The target was the Mu-like prophage FluMu gp41 family protein of Burkholderia thailandensis.

Target sequence: MIITLKHPLKLATGETVSTLTLRRGKRKDMAAAAKYSSDAGEQEDFLFARLTGLTVEDIGELDLADAKQLADSFRDMVEERDAAVDASAPAGAAGRDVRIDGRDAAAAR

Starting nanobody, numbered sequentially: QVQLVESGGGLVQPGRSLRLSCAASGYSLGLKIVAWYRQAPGKQRELVASIFLASTTDYADSVKGRFTISRDNGKNTVYLQMNSLKPEDTAVYYCNVRDGNYWGQGTQVTVSS

Predicted complex (target, then binder):
């Protein structure tokens, strides 16, 4: 996914970029971020450094509007759902009886 | 075992505030999507607020400007600050972790004169 920055980013190398490439996240990316720090903000910076190929320091220089755009884009990739369908899902019934993918949670279970 | 425990519910007068907590055990919340849902008697469960990453939040239109979701990953806990409460906010509030679809047992919030 190509993200167009509203505010071009000057990298530590001195190069200025106006786009970022955000790859799809995997469970190992989330796990690595969790190991990096106990602070949610630091975890997030590390995660986006991994997913964009930038440094944590470069991520920290993003304009807040662009940081929001990056986070929103990542959320859209992770969720990949029709909000109306999910709102009608038996999440309440799941609250009494739901397993992680049923079989998997029951076995891990 | 994964457990989510909601707390902080109660009976309050309209216009007052409550803070709900969802504490996780056996499972790290991390940057995962955590949401608050509510269900009033005779109604379908509805999404109230969600948080993803450190501060990427979303709210139902009916609670925007009054409710704030937040997280403290050091305490493995997600909060729902509910201000300017209305009788329409009366419901059982449930915490949900989207990955794995974990749910707590709920906490009752009653807003009544």
């Amino acid at each position: 996914m190509i993200i167009t920055l509203k505010h071009p980013l000057k990298l530590a190398t001195g190069e200025t970029v106006s786009t970022l490439t955000l790859r799809r996240g995997k469970r190992k990316d989330m796990a690595a971020a969790a190991k990096y720090s106990s602070d949610a903000g630091e975890q997030e910076d590390f995660l986006f450094a991994r997913l964009t190929g930038l440094t944590v320091e470069d991520i920290g220089e993003l304009d807040l509007a662009d940081a929001k755009q990056l986070a929103d884009s990542f959320r859209d990739m992770v969720e990949e759902r029709d909000a109306a369908v999910d709102a009608s899902a038996p999440a309440g019934a799941a609250g009494r009886d739901v397993r992680i993918d049923g079989r998997d949670a029951a076995a891990a279970r | 075992q994964v457990q989510l425990v909601e707390s902080g519910g109660g009976l309050v007068q309209p216009g007052r505030s409550l803070r709900l907590s969802c504490a996780a055990s056996g499972y790290s919340l991390g940057l995962k999507i955590v949401a608050w849902y509510r269900q009033a008697p005779g109604k379908q469960r509805e999404l109230v607020a969600s948080i993803f990453l450190a501060s990427t939040t979303d709210y139902a239109d009916s609670v925007k400007g009054r409710f704030t979701i937040s997280r403290d990953n050091g305490k493995n806990t997600v909060y729902l600050q509910m201000n300017s409460l209305k009788p329409e906010d009366t419901a059982v509030y449930y915490c949900n972790v989207r990955d794995g679809n974990y749910w707590g047992q709920g906490t009752q919030v009653t807003v009544s004169s």

All structures and binding effects described here were computed, not measured.

The predicted interface of Leu53Arg/Thr56Leu was far poorer than that of the parent sequence. In the parent, CDR2 residue Leu53 lay against target Glu44, Phe48, Ala71 and Phe74, while Thr56 grazed target Ala71, Asp72 and Arg75. The variant could not be placed reliably, perhaps because arginine suited that largely nonpolar patch poorly.

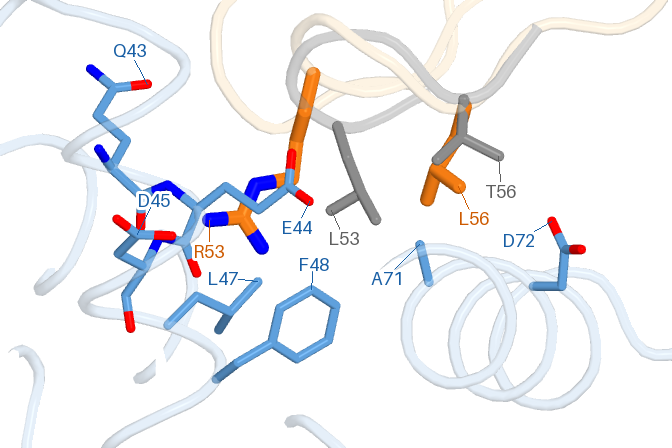
Leu53Arg/Thr56Leu on the parent pose near target Glu44, Phe48 and Ala71, with old side chains gray, new ones orange and target residues blue. Here and below, any dashes link polar atoms that lie close in one sampled model; a bond that most other predictions lack is treated as absent in the text.

Ala54Leu/Tyr102Leu was predicted to associate far less readily than the parent. Binder Ala54 had nestled against target Ala40 and Glu44, hydrogen-bonding to the latter through the backbone; CDR3 residue Tyr102 had no stable contact. No dependable pose emerged, and leucine may have been too bulky at position 54.

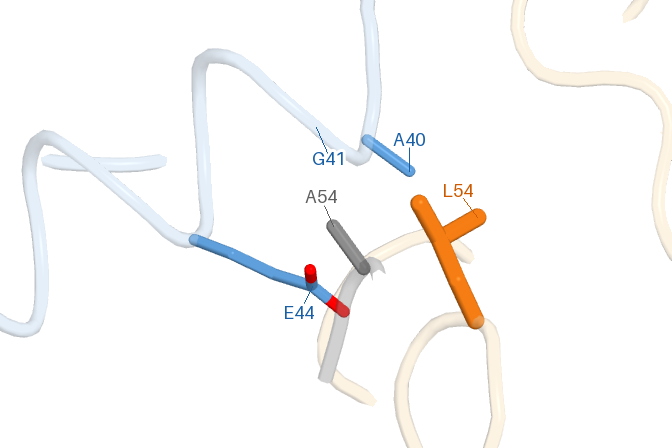
Ala54Leu with target Ala40, Gly41 and Glu44.

Leu31Phe/Ser50Asp gave a large predicted loss of binding. CDR1 residue Leu31 had rested on target Ala40, Gln43, Glu44 and Leu47, and binder Ser50 had hydrogen-bonded to target Arg75. Although aspartate can pair with arginine, the binding geometry became uncertain.

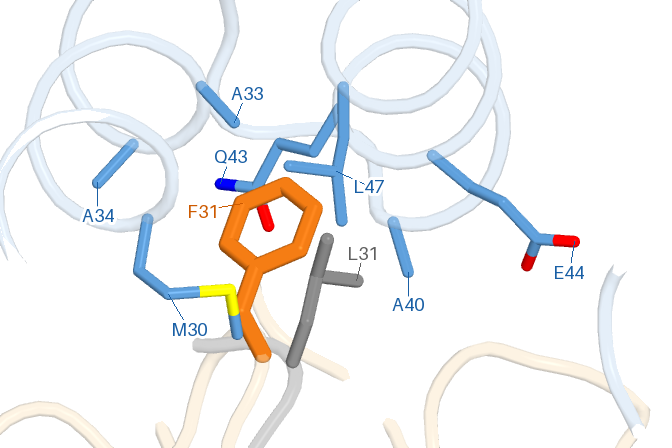
Leu31Phe on the parent pose near target Ala40, Gln43 and Leu47.

For Phe52Pro/Asp58Gly, the computed verdict was strongly unfavorable. CDR2 residue Phe52 had covered target Phe74, Arg75 and Val78, whereas Asp58 only brushed target Arg75. Proline removed an aromatic surface and restricted the backbone, possibly explaining the lack of a reliable pose.

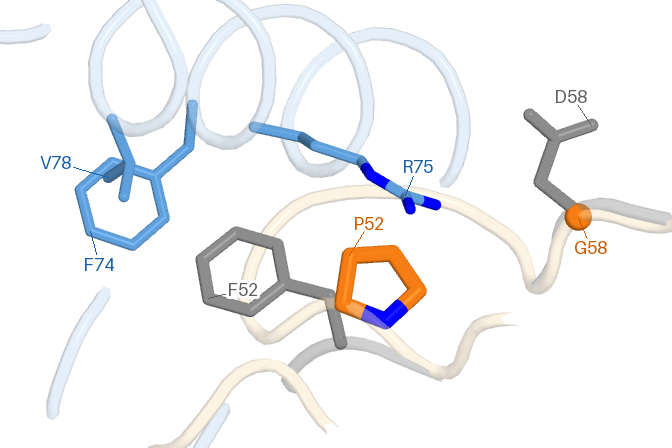
Phe52Pro/Asp58Gly on the parent pose near target Phe74, Arg75 and Val78.

Thr56Tyr/Arg98Glu had a much worse predicted interface than the parent. CDR3 residue Arg98 had formed a salt bridge with target Glu79, which glutamate would be expected to repel. Tyrosine also added bulk at the binder's lightly engaged position 56, and the pose was unresolved.

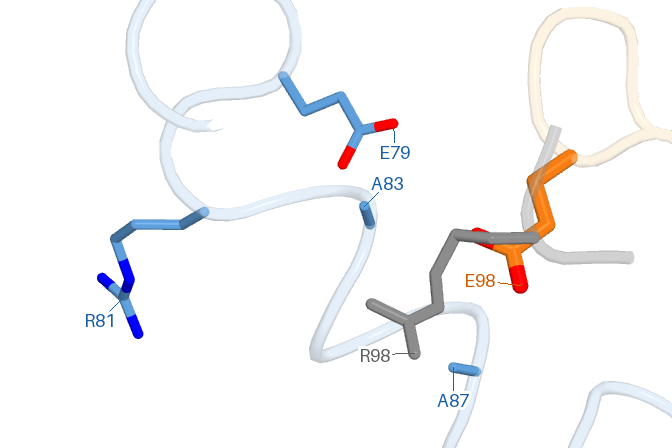
Arg98Glu with target Glu79 and Arg81.

Leu53Phe/Arg98Met was modelled as associating much less readily. It enlarged the binder side chain facing target Phe48 and Phe74 and removed the charge facing target Glu79. Without a trustworthy pose, the two effects could not be separated.

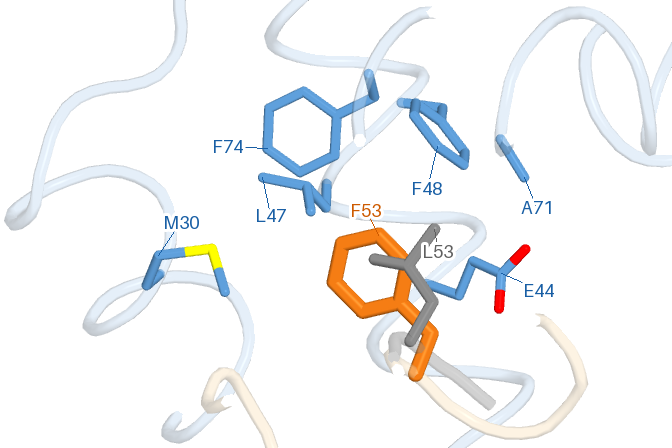
Leu53Phe on the parent pose near target Phe48, Ala71 and Phe74.

Leu31Ser/Thr56Val produced no real change in predicted binding. Binder Ser31 traded leucine's packing for a hydrogen bond to target Gln43, while Val56 settled against target Phe74 and Arg75. As the pose shifted, binder Ser55 gained hydrogen bonds to target Glu44 and Phe52 exchanged target Arg75 for Met30, but binder Leu53 left target Phe48 and Ala71. Gains and losses apparently balanced, and the parent was kept.

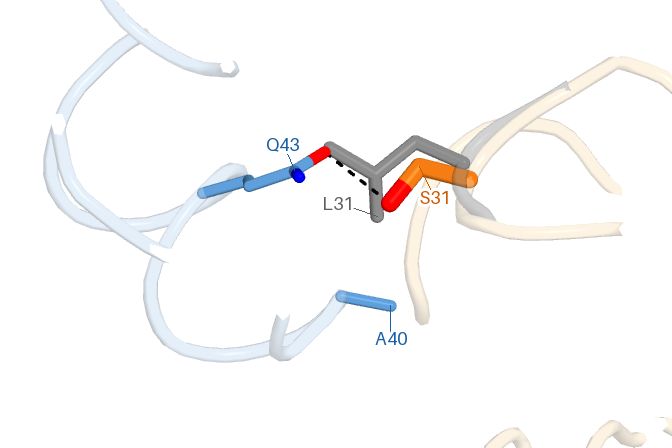
Leu31Ser with target Ala40 and Gln43, the parent laid onto the variant's pose.

The prediction for Arg98Asn/Tyr102Asp was highly unfavorable, with no credible pose. Asparagine could not reproduce the salt bridge to target Glu79, and aspartate added negative charge to CDR3, plausibly a liability beside an acidic surface.

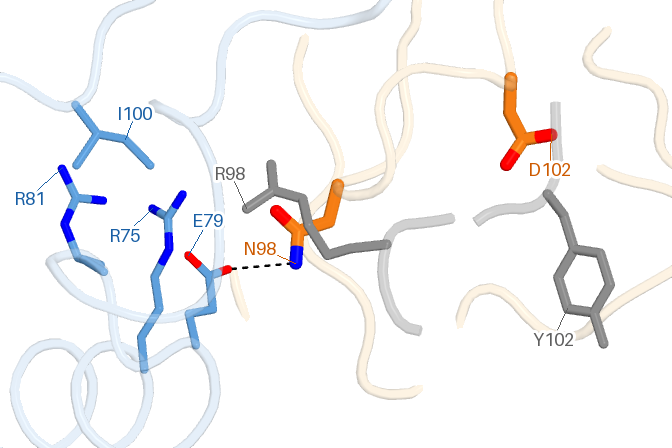
Arg98Asn/Tyr102Asp with target Arg75, Glu79 and Arg81.

The modelled interface of Phe52Gln/Thr57Glu was far inferior to the parent's. Binder Thr57 had only skimmed target Arg75, so losing the ring against target Phe74 and Val78 seemed the likelier cause, although the variant's contacts could not be established.

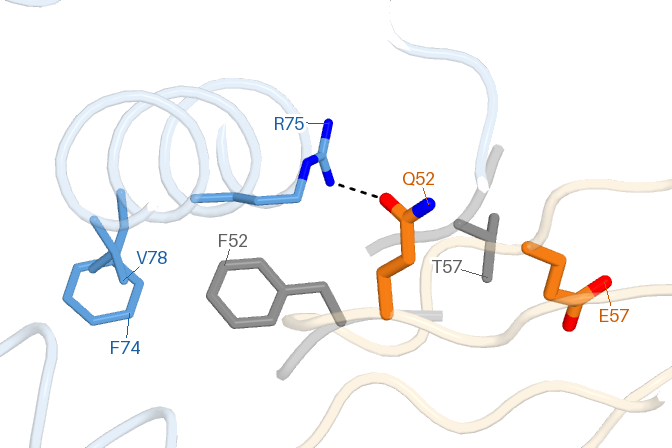
Phe52Gln/Thr57Glu with target Phe74, Arg75 and Val78.

Leu53Tyr/Tyr102Asn was expected to associate less readily than the parent, and its placement was uncertain. Because binder Tyr102 had no lasting contact, the result suggested that the site by target Phe48 and Phe74 accommodated leucine better than an aromatic ring.

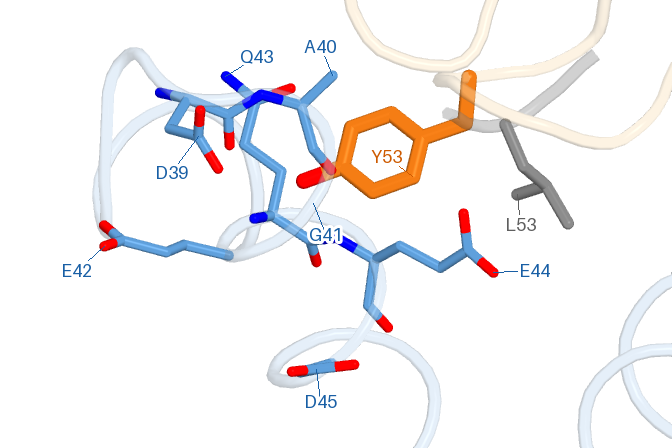
Leu53Tyr on the parent pose near target Ala40, Gln43 and Glu44.

Leu53Phe/Thr56Glu led to a steep loss of predicted binding and no settled pose. Besides enlarging binder position 53, it introduced an acid where Thr56 had approached target Ala71 and Asp72. Either crowding or repulsion could have contributed.

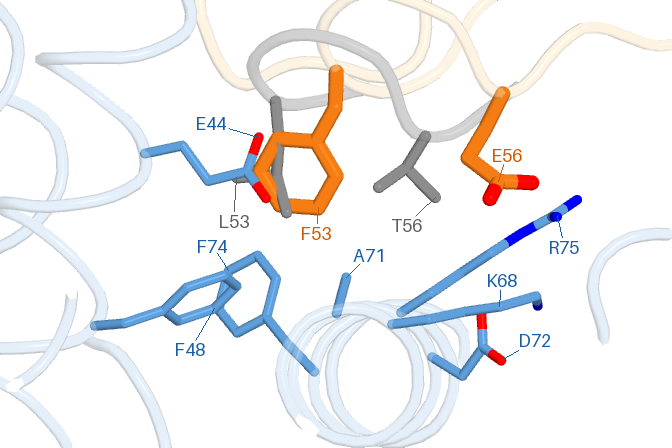
Leu53Phe/Thr56Glu with target Phe48, Asp72 and Phe74.

For Thr57Tyr/Arg98Ala, the modelled verdict was also strongly unfavorable. Alanine removed the charge that had paired with target Glu79, while tyrosine enlarged a marginal contact with target Arg75. No reliable complex was obtained.

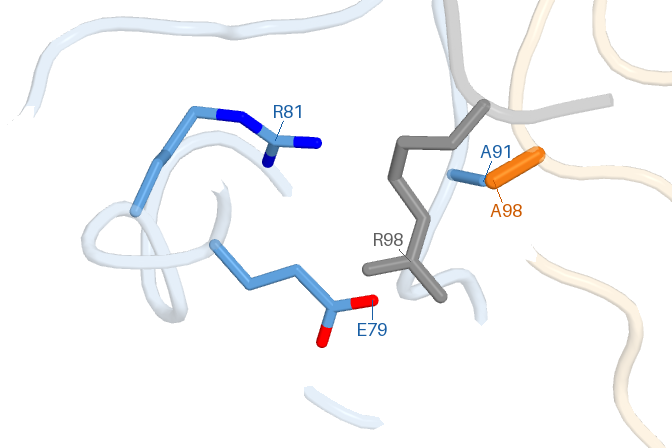
Arg98Ala with target Glu79, Arg81 and Ala91.

Gly30Thr/Arg98Met had a far weaker predicted interface and an undetermined pose. CDR1 residue Gly30 had scarcely reached target Gln43, and threonine would stiffen the loop. Methionine retained much of arginine's length but none of its attraction to target Glu79.

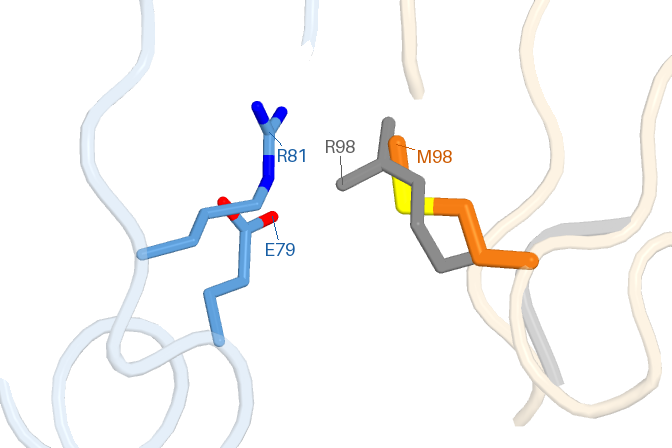
Arg98Met on the parent pose near target Glu79 and Arg81.

Thr56Val/Arg98Lys was predicted to associate less readily. Valine replaced the binder hydroxyl near target Arg75 with a methyl group, and lysine preserved the charge facing target Glu79. The pose was uncertain, and the parent's contacts did not explain the decline from such conservative edits.

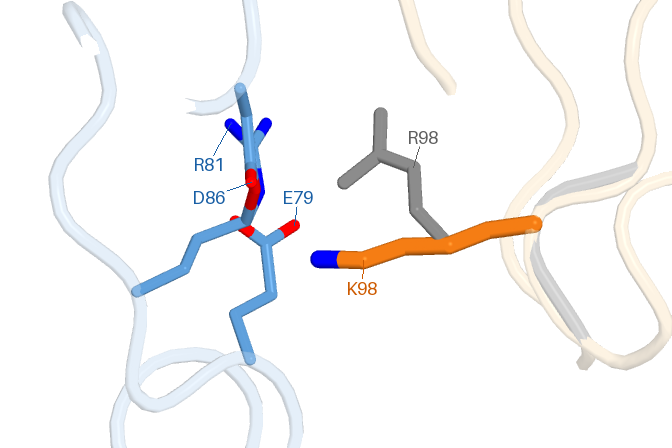
Arg98Lys on the parent pose near target Glu79, Arg81 and Asp86.

Leu31Thr/Asp58Pro caused a large drop in computed binding, leaving no convincing pose. Threonine offered less nonpolar surface to target Ala40 and Leu47, but serine had been tolerated at that binder position alongside Val56. Backbone strain from proline, near target Arg75, was therefore another possible cause.

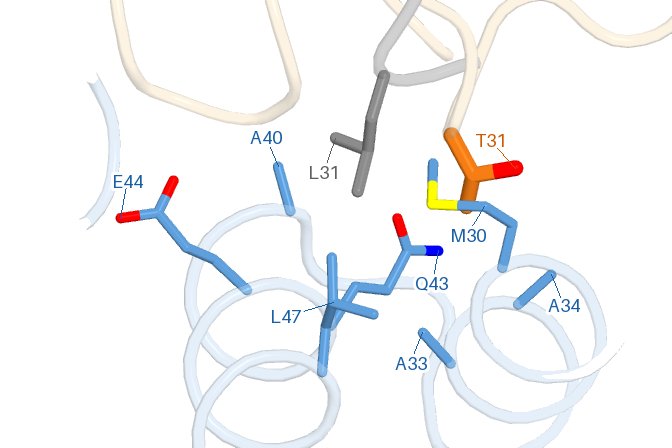
Leu31Thr with target Ala40, Gln43 and Leu47.

The computed verdict on Thr56Val/Asp58Arg was strongly favorable, and this variant became the parent sequence. Two marginal CDR2 positions now engaged the target: Val56 packed against target Phe48, Ala71, Phe74 and Arg75, and Arg58 formed salt bridges with target Asp76 and Glu79. Arg58 also lay along target Arg75 despite their like charges. In the shifted pose, binder Leu31 moved from target Ala40 and Leu47 to Met30 and Ala34, and binder Phe52 from target Arg75 to Met30. Valine had brought no gain in other pairings, suggesting that the new salt bridges mattered, although neither edit was tested alone.

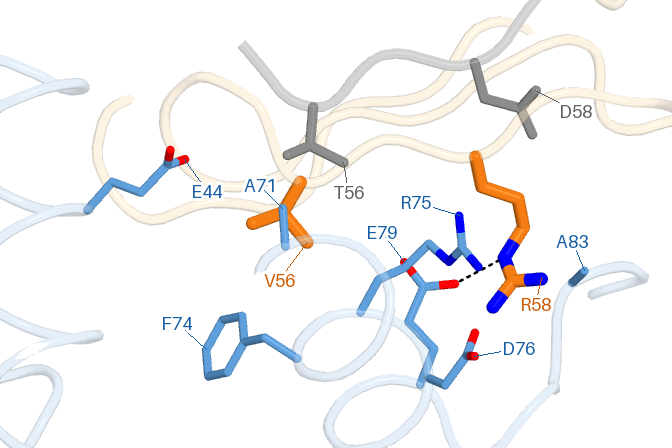
Thr56Val/Asp58Arg with target Phe74, Arg75, Asp76 and Glu79.

The predicted interface of Ile33Lys/Asn101Met was much worse than that of the new parent. CDR1 residue Ile33 had lightly contacted target Val78 and Glu79, and CDR3 residue Asn101 had no consistent partner. In a different pose, binder Lys33 paired with target Asp86 and Met101 grazed target Val98. The added salt bridge apparently did not compensate for leaving the previous arrangement.

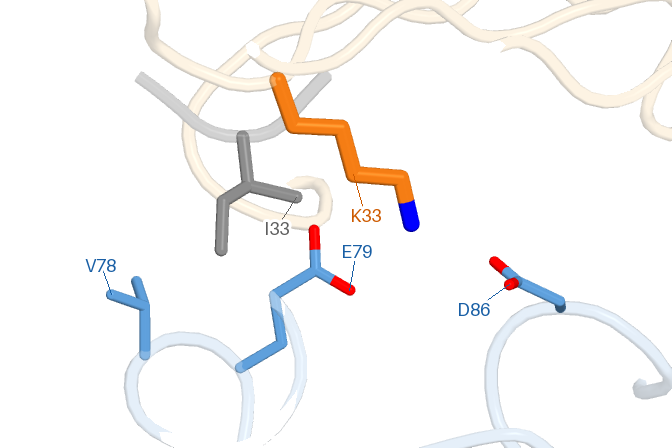
Ile33Lys with target Val78, Glu79 and Asp86.

Arg58Asn/Arg98Pro was modelled as associating far less readily and could not be positioned with confidence. It removed both binder charges that had paired with target Asp76 and Glu79, and proline may also have distorted CDR3.

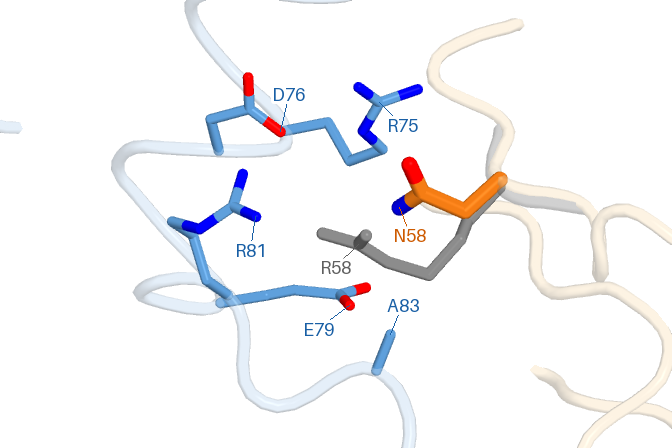
Arg58Asn on the parent pose near target Arg75, Asp76 and Glu79.

Gly30Ser/Arg98Lys gave a gain in predicted binding and was carried forward. The pose shifted, and binder Ser30 hydrogen-bonded to target Gln43, where glycine had made no stable contact. Binder Lys98 lost arginine's salt bridge to target Glu79 and found no steady partner. That bridge was thus dispensable here, perhaps because binder Arg58 also engaged Glu79, though neither edit could be credited alone.

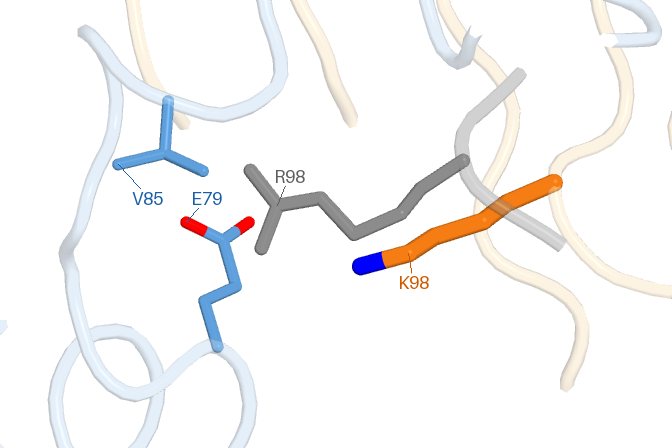
Arg98Lys with target Glu79 and Val85.

The best design overall was Gly30Ser/Thr56Val/Asp58Arg/Arg98Lys, with a confidently modelled interface and far better predicted binding than the starting nanobody.

Final sequence: QVQLVESGGGLVQPGRSLRLSCAASGYSLSLKIVAWYRQAPGKQRELVASIFLASVTRYADSVKGRFTISRDNGKNTVYLQMNSLKPEDTAVYYCNVKDGNYWGQGTQVTVSS

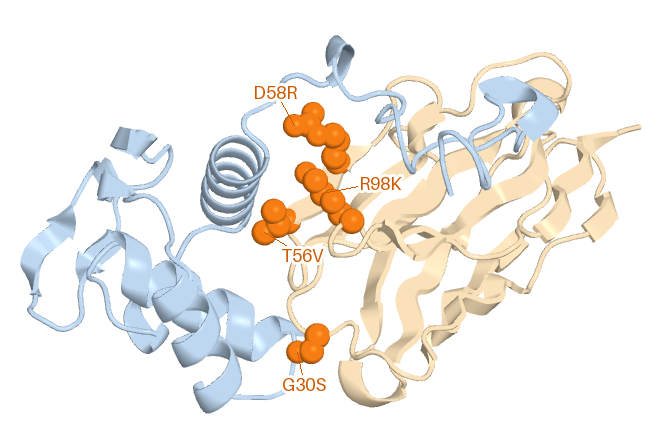
The final complex, with the target pale blue, the binder pale orange and side chains differing from the start as orange spheres.

The predictions favored an interface carried mainly by CDR2. Its nonpolar core comprised aromatic Phe52 against target Met30, Phe74 and Val78, aliphatic Leu53 against target Gln43, Glu44 and Phe74, and compact Val56 against target Phe48, Ala71, Phe74 and Arg75. Small binder residues Ala54 and Ser55 hydrogen-bonded to target Glu44, binder Thr57 made a backbone hydrogen bond to target Arg75, and the long, positive Arg58 reached target Asp76 and Glu79. In CDR1, a small polar residue at position 30 suited target Gln43, while Leu31 covered target Met30 and Ala34. Framework residues Arg71 and Asn73 added contacts with target Ala40 and Ser38, respectively.

The predictions disfavored variants that lost the ring at binder position 52, placed larger side chains at 53 or 54, or introduced prolines or acids. Every variant lacking a positive charge at binder position 98 also fared far worse, although the final design had no salt bridge there. Because all edits came in pairs, these preferences remained inferences.